# Side-chain replacements in a nanobody designed against an antitermination protein

A largely helical surface that mixes hydrocarbon, aromatic, amide and charged side chains poses a problem of balance: a binder must cover nonpolar groups without depriving nearby polar groups of their partners. The target here, an antitermination protein from Enterobacterales (possibly a single domain of it), presented such a surface to a nanobody.

Target sequence: MSRHVKDLLEAWGNWSMTRIGTEYKGMSTIAPIKFDDDRLWLSDEEGEIVDKAVAGLKKYDIDGYNIICLHYQHHISCRMIAKNWRKRPDYITAYMGRAESYIAGTVHTLLKATN

Starting nanobody: QVQLVETGGGLVQPGGSLRLSCTASGFTISNYYNRWVRQAPGKGLEWLSGILPGTDDTTYADSVKGRFTISRDNAKNTLYLQMNSLQPDDTAVYFCAALKLDLDPRGHPTPGRQYWGQGTQVTVSS

This is the structural model for those sequences.
């Protein structure tokens, strides 16, 4: 994984939607497949690494985790998150940047551990 | 009994239009973050569009921006997706989804319970 963390998280959001199973009705299990844009695609191996990093963020910083999920899995803009949280947009943007840095560092560490 | 039911799919010629409907039962659709997602044959899920509760602010994926319009009729408890300028690569099963934004102890909206519909097939073919 040599992509910028924002691209990784956009791809993770797409990848994880094939695995979101809470309260599914009529949705078939879907194998990961290629998208038209390589930056939007992760293999299952890559997806699991990013997903583990996001899960680590949940344990460490629940607000950062929620911002990441709202933005990358559910496509809610930072401006809209800020409105819902009754915060200024720059508060959410700064918070998301720290959460992204945690994820980037954790992905790096997990990739080294696979050796 | 909670249910989302998509209708309005079908066969359409390239350049054509369709309007999909998603009717909610057992909950008030306007209290949820609502979105449309599709799955093309042999592909994963692609998020298309969403509409926020309360404010009705909308978002779109770049692949459909300008061609698709999400809307909601609160009186009918129904979410819509107007699809224009359809092309063969828009062929997919289209799903609606509703996400509850719960409040954490600090009053921040967080992802909560989510419901999905059964899907409706859209086929774009000459």
């Amino acid at each position: 994984m040599s992509r910028h963390v924002k691209d990784l998280l956009e791809a993770w959001g797409n990848w994880s939607m094939t695995r979101i199973g809470t309260e599914y009705k009529g949705m078939s299990t879907i194998a990961p497949i290629k998208f038209d844009d390589d930056r939007l695609w992760l293999s299952d191996e890559e997806g699991e690494i990013v997903d583990k990093a996001v899960a680590g963020l949940k344990k460490y910083d629940i607000d950062g985790y929620n911002i990441i999920c709202l933005h990358y899995q559910h496509h809610i803009s930072c401006r809209m998150i800020a409105k819902n949280w009754r915060k200024r947009p720059d508060y959410i943007t700064a918070y998301m940047g720290r959460a992204e840095s945690y994820i980037a560092g954790t992905v790096h560490t997990l990739l080294k551990a696979t050796n | 009994q909670v249910q989302l039911v998509e209708t309005g799919g079908g066969l359409v010629q390239p350049g054509g239009s369709l309007r999909l409907s998603c009717t909610a039962s057992g909950f008030t659709i306007s209290n949820y973050y609502n979105r449309w997602v599709r799955q093309a044959p042999g592909k994963g899920l692609e998020w298309l569009s969403g509409i926020l509760p309360g404010t009705d602010d909308t978002t779109y994926a770049d692949s459909v921006k300008g061609r698709f319009t999400i809307s909601r009729d609160n009186a009918k408890n129904t979410l819509y997706l107007q699809m224009n300028s359809l092309q063969p690569d828009d062929t997919a099963v289209y799903f609606c989804a509703a996400l509850k934004l719960d409040l954490d102890p600090r009053g921040h909206p967080t992802p909560g319970r989510q419901y999905w519909g059964q899907g409706t097939q859209v086929t774009v073919s000459s």

Binding was never measured, and all structures and outcomes came from computational prediction. Each design was made from and compared with the template, meaning the best design up to that point. Residues are numbered sequentially along each chain, without an antibody numbering scheme, and CDR1 to CDR3 denote the nanobody's variable loops.

## 1. Asp57 to Ser and Leu101 to Ile

In the starting nanobody, Asp57 of CDR2 rested against target Met80, while Leu101 of CDR3 grazed target Leu70 and Asn84. Replacing them with Ser and Ile left predicted binding about the same, and the template was kept. In a shifted pose, Ser57 only brushed target Met80, and Ile101 lightly met target Ile76. Neither original side chain appeared essential at this stage.

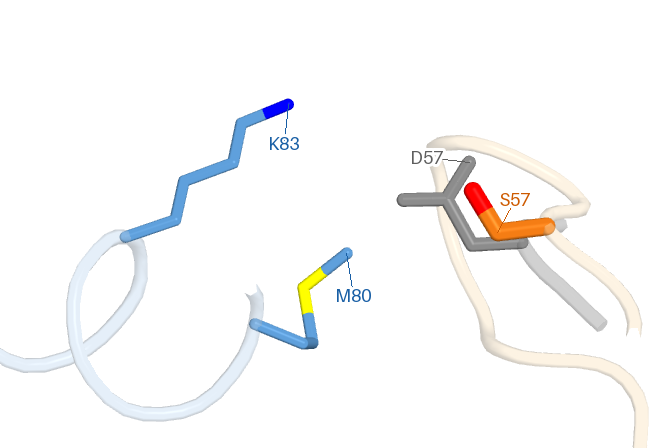
Asp57 to Ser beside target Met80 and Lys83, with the old side chain gray, the new one orange and target residues blue. Here and below, any dashes link polar atoms that lie close in one sampled model; the text follows the consensus of the predictions, so the two can differ.

## 2. Pro109 to Thr

Pro109 in CDR3 lay against target Asn84 and Trp85, with a backbone hydrogen bond to the latter. Its replacement by Thr improved predicted binding, and this design became the template. Thr109 kept that bond and the Asn84 contact, although it no longer nestled against Trp85. The pose moved, suggesting that release from proline's ring constraint let the loop settle more favorably.

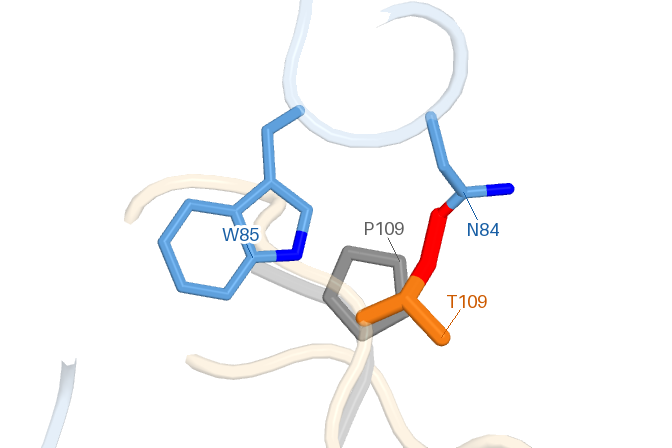
Pro109 to Thr, with target Asn84 and Trp85.

## 3. Pro105 to Ser and Gln114 to Asp

Both replacements fell in CDR3, where Pro105 had no lasting contact and Gln114 skimmed target Tyr24 and His74. The design ranked about level with the template and was not carried forward. Ser105 stayed clear of the target, Asp114 gained a backbone hydrogen bond to target Tyr24, and binder Arg35 lost its bond to target His74. These changes may have offset one another.

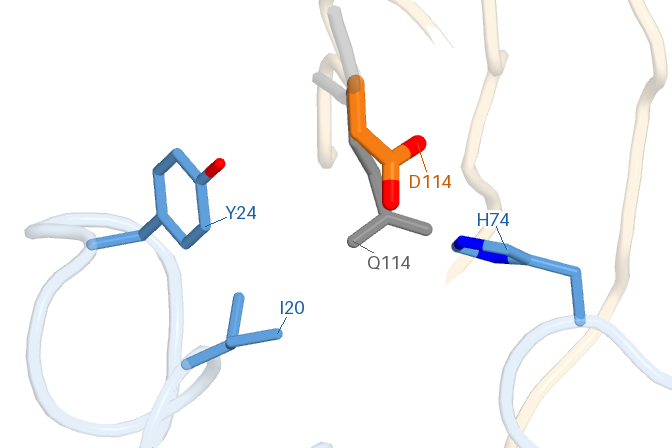
Gln114 to Asp, with target Ile20, Tyr24 and His74.

## 4. His108 to Gly and Thr109 to Arg

Within CDR3, His108 leaned on target Trp85, while Thr109 touched target Asn84 and made a backbone hydrogen bond to Trp85. The Gly and Arg pair gave a poorer predicted binder and was dropped. Gly108 had no stable contact, and Arg109 lay against Trp85 without either of threonine's interactions. Loss of the histidine ring, a looser backbone or the missing bond could each have contributed.

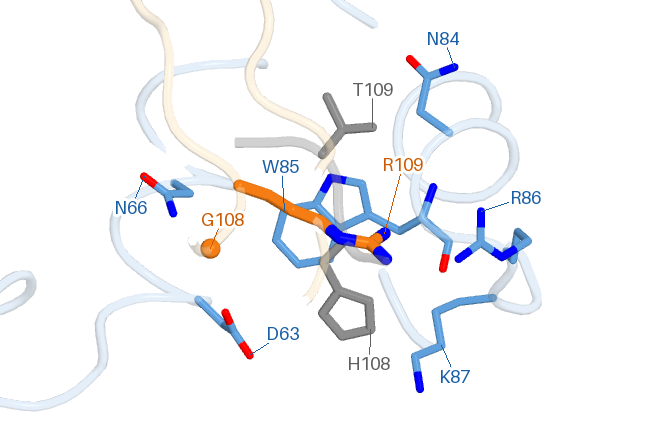
Thr109 to Arg and His108 to Gly, with target Asp63, Asn66, Asn84, Trp85, Arg86 and Lys87.

## 5. Leu103 to Thr and Pro111 to Tyr

Leu103 of CDR3 had no consistent partner, whereas Pro111 sat against target Asn66 and Leu70. With Thr and Tyr in their places, the modelled interaction became weaker, so the template stood. Thr103 remained unengaged, Tyr111 met target Cys69 and Leu70, and binder Lys43 lost its salt bridge to target Asp36. Position 111 was the likelier cause, since a compact proline may fit and shape the loop better than a long aromatic group.

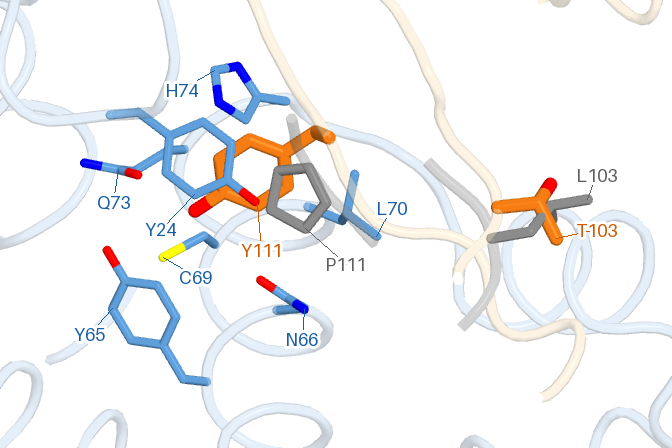
Pro111 to Tyr and Leu103 to Thr, with target residues including Asn66, Cys69, Leu70 and His74.

## 6. Tyr33 to Asn and Leu99 to Arg

Tyr33 of CDR1 covered target His74 and Ile76 and hydrogen-bonded to the His74 backbone; Leu99 of CDR3 touched the same histidine. Predicted binding was reduced, and neither replacement was retained. Asn33 preserved the bond but lost the ring's packing, while Arg99 stayed against His74 and added a hydrogen bond. Binder Arg35 switched from His74 to the backbone of target Gln73. The new polar contacts probably did not repay the loss of nonpolar surface.

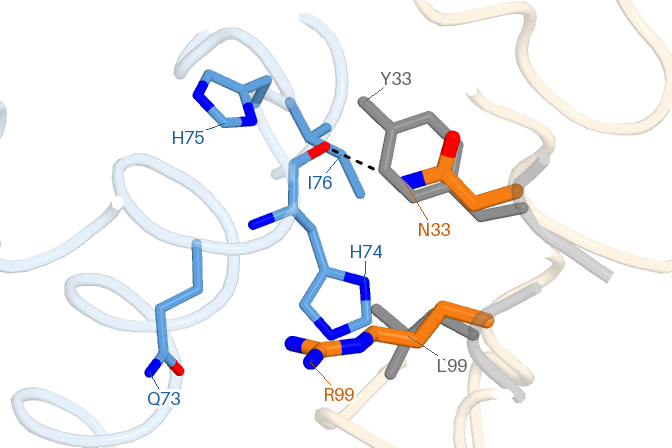
Tyr33 to Asn and Leu99 to Arg, with target Gln73, His74, His75 and Ile76.

## 7. Asn34 to Met and Thr110 to Val

Asn34 of CDR1 made no sustained contact, and Thr110 of CDR3 adjoined target Asn66. The design carrying Met and Val ranked higher and became the template. Met34 stayed out of the interface, and Val110 still met Asn66. Binder Val37 and Pro111 gained contacts with target Met17 and His74, respectively, while binder Lys43 lost its salt bridge. Exchanging a hydroxyl for a methyl may have eased burial, or Met34 may have helped internally; the effects were not separated.

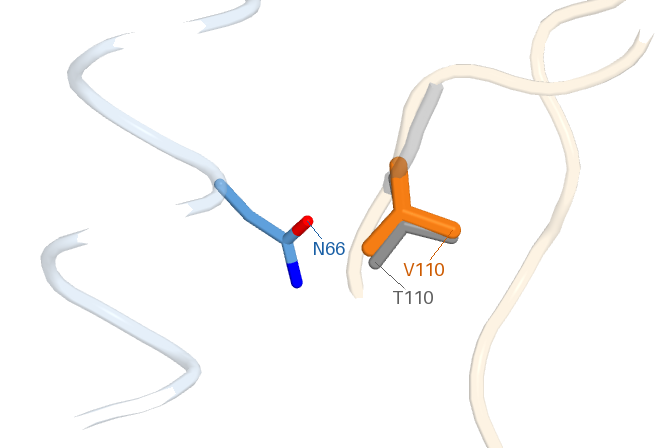
Thr110 to Val, with target Asn66.

## 8. Thr55 to Phe and Leu99 to Asn

Thr55 of CDR2 just reached target Lys83, and binder Leu99 lay against target His74. Introducing Phe and Asn weakened the modelled interaction, and the design was set aside. Phe55 found no regular partner. Asn99 touched and hydrogen-bonded to His74, but binder Arg35 and Pro111 lost their interactions with that histidine. As in design 6, a polar residue at position 99 seemed to disturb its neighbors.

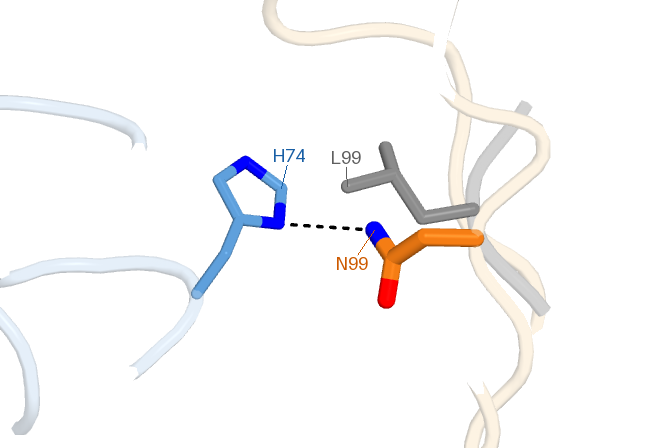
Leu99 to Asn, with target His74.

## 9. Arg106 to Gln and Thr109 to Trp

In CDR3, Arg106 formed a salt bridge with target Asp63, while Thr109 contacted target Asn84 and had a backbone hydrogen bond to target Trp85. The result was a far better predicted binder, adopted as the template. Gln106 gave up the salt bridge, but Trp109 spread across target Leu70, Met80, Ile81 and Asn84. Both it and binder Gly107 made backbone hydrogen bonds to Asn84. Burial of the large indole on a mostly nonpolar patch was the most plausible explanation, although neither replacement was tested alone.

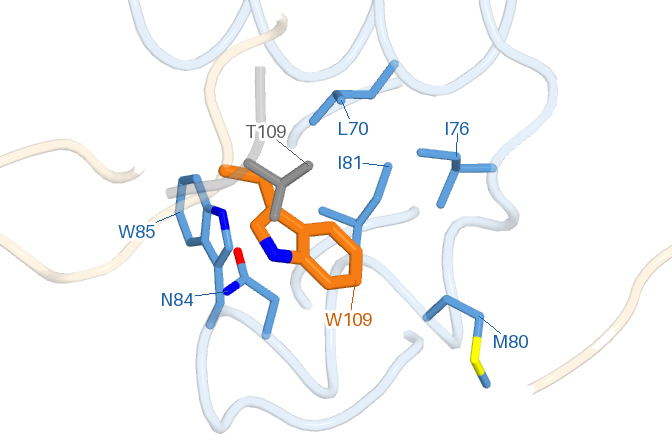
Thr109 to Trp, with target Leu70, Ile76, Met80, Ile81, Asn84 and Trp85.

## 10. Leu101 to Tyr and Trp109 to Ser

Binder Leu101 touched target Ile76, and Trp109 spanned target Leu70, Met80, Ile81 and Asn84. With Tyr and Ser, predicted binding was greatly reduced, and the template was retained. Tyr101 reached target Leu70 as well as Ile76, but Ser109 offered only a backbone hydrogen bond to target Trp85, and binder Gly107 lost its bond to Asn84. The tyrosine apparently could not make up for the vacated patch.

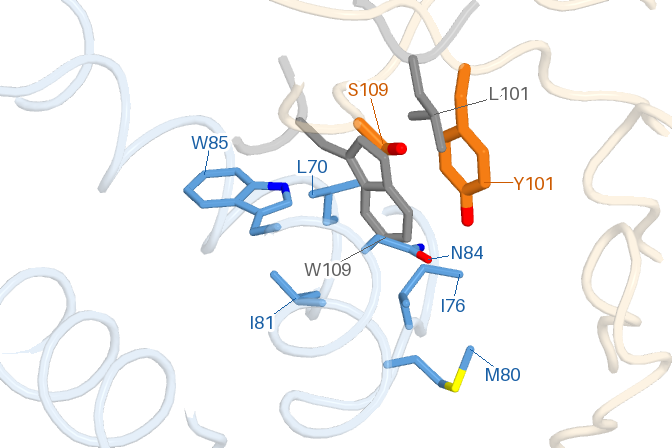
Trp109 to Ser and Leu101 to Tyr, with target Leu70, Ile76, Met80, Ile81, Asn84 and Trp85.

## 11. Tyr33 to Phe and His108 to Ser

Binder Tyr33 lay over target His74 and Ile76 and bonded to the His74 backbone, while binder His108 met target Trp85. This design ranked lower and was not kept. Phe33 preserved the packing but lacked the hydroxyl for the bond, and Ser108 still touched Trp85. Binder Gly107 lost its bond to target Asn84 as binder Trp109 gained one to Trp85. Either the missing hydroxyl or the altered CDR3 could have been responsible.

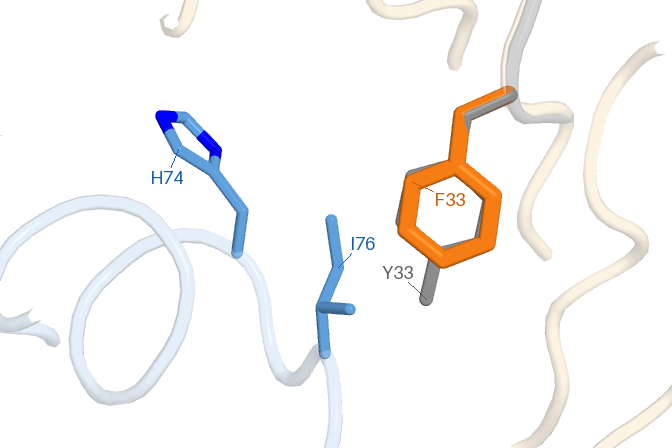
Tyr33 to Phe, with target His74 and Ile76 and the old binder laid onto the new pose.

## 12. Trp109 to Pro and Val110 to Ile

Binder Trp109 occupied the patch around target Met80 and Ile81, and its neighbor Val110 contacted target Asn66. The modelled interaction grew weaker with Pro and Ile, leaving the template in place. The nanobody repositioned, with Ile110 still at Asn66 and Pro109 resuming its original contacts with target Asn84 and Trp85. Binder Leu101 and Gly107 lost their holds on target Ile76 and Asn84. Uncovering the nonpolar patch again seemed the likely cost.

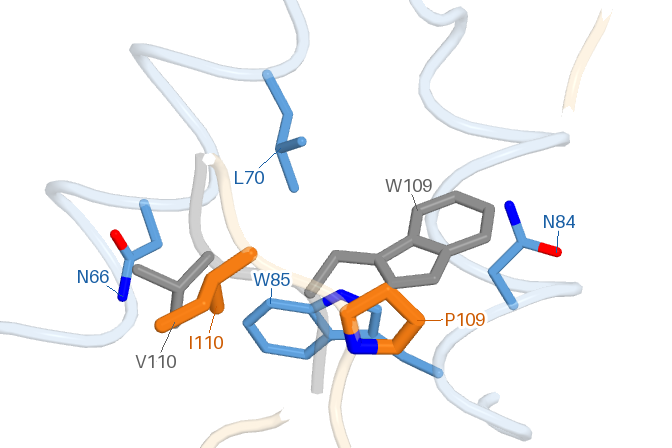
Trp109 to Pro and Val110 to Ile, with target Asn66, Leu70, Asn84 and Trp85 and the old binder superposed on the new pose.

## 13. Leu99 to Gln and His108 to Trp

In the template's CDR3, Leu99 rested on target His74 and His108 on target Trp85. Gln and Trp produced a much poorer predicted binder, which was discarded. Gln99 added a hydrogen bond to His74, and Trp108 touched target Asp63, Trp85 and Lys87, yet binder Gly107 lost its bond to target Asn84. Burying an amide, or setting a bulky ring among charged groups, may have cost more than the added contacts returned.

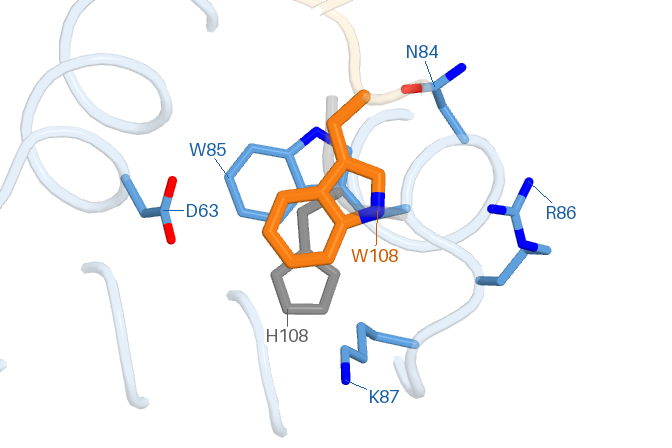
His108 to Trp, with target Asp63, Asn84, Trp85, Arg86 and Lys87.

## 14. Asn31 to Asp and Leu103 to Thr

Asn31 of CDR1 had no persistent contact, and Leu103 of CDR3 only grazed target Asn84. Predicted binding was essentially unchanged, as was the choice of template. Neither Asp31 nor Thr103 engaged the target, consistent with tolerant peripheral positions. This also pointed toward Tyr111 as the liability in design 5.

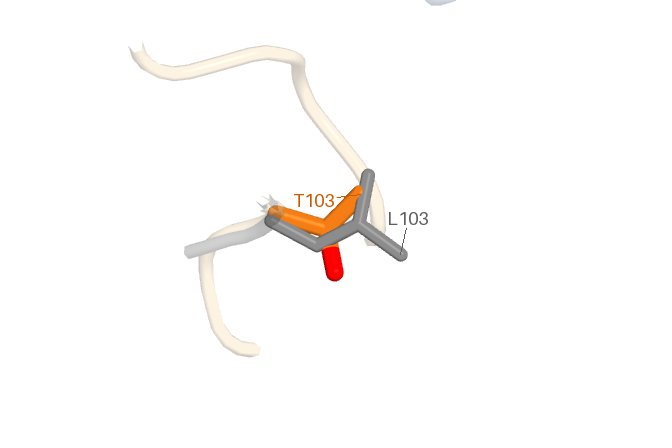
Leu103 to Thr, with the old binder overlaid on the new pose and no target residue near enough to draw.

## 15. Leu52 to Ala

Leu52 of CDR2 bridged target Ile76 and Met80. Shortened to Ala, it gave a design that ranked about the same and was not adopted. Ala52 kept only the Met80 contact, and binder Tyr33 and Thr59 also came against that methionine, perhaps compensating. Tyr33 gave up its packing and hydrogen bond at target His74, suggesting that this bond was not indispensable.

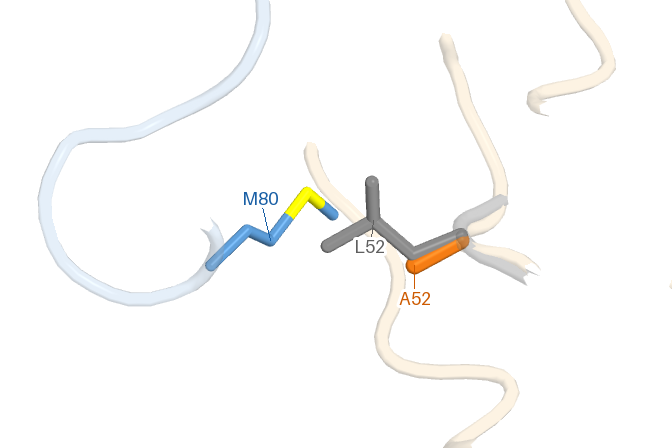
Leu52 to Ala, with target Met80 and the old binder laid onto the new pose.

## The resulting nanobody and the target's preferences

Design 9 was the best overall and ranked far above the start, with a confidently predicted interface. It carried Asn34 to Met, Arg106 to Gln, Pro109 to Trp (by way of Thr) and Thr110 to Val.

Final nanobody: QVQLVETGGGLVQPGGSLRLSCTASGFTISNYYMRWVRQAPGKGLEWLSGILPGTDDTTYADSVKGRFTISRDNAKNTLYLQMNSLQPDDTAVYFCAALKLDLDPQGHWVPGRQYWGQGTQVTVSS

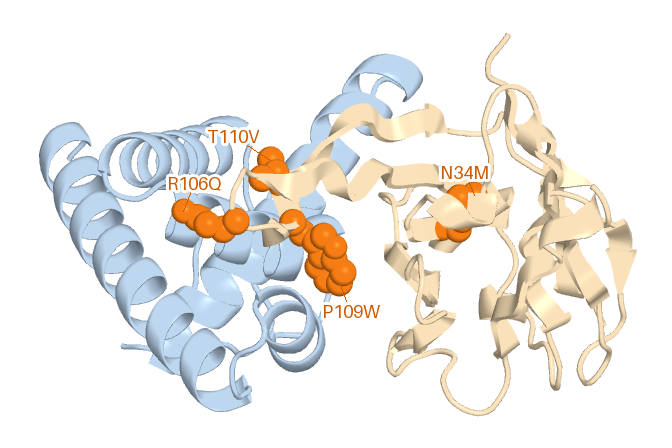
The whole final complex, with the target pale blue, the binder pale orange and side chains that differ from the start as orange spheres.

The predictions favored a CDR3 with a large aromatic side chain at position 109, covering target Leu70, Met80 and Ile81, supported by backbone hydrogen bonds to target Asn84. Around it, they favored binder His108 against target Trp85, a small nonpolar Val110 at target Asn66, and compact Pro111 against target Leu70 and His74. Binder Leu99 and Tyr33 supplied aliphatic and aromatic cover around target His74 and Ile76. Framework residues Val37, Leu45 and Trp116 met target Met17 but were never varied.

The predictions disfavored Ser or Pro in place of binder Trp109, polar residues at 99, Gly, Ser or Trp at 108, Asn or Phe at 33, and Tyr at 111. Each of these was tested alongside another replacement, so individual blame remained an inference. Binder positions 31, 52, 57, 103, 105 and 114 appeared tolerant of the replacements tried, and the salt bridge to target Asp63 was dispensable. Overall, the predictions favored well-fitted nonpolar coverage over additional side-chain hydrogen bonds.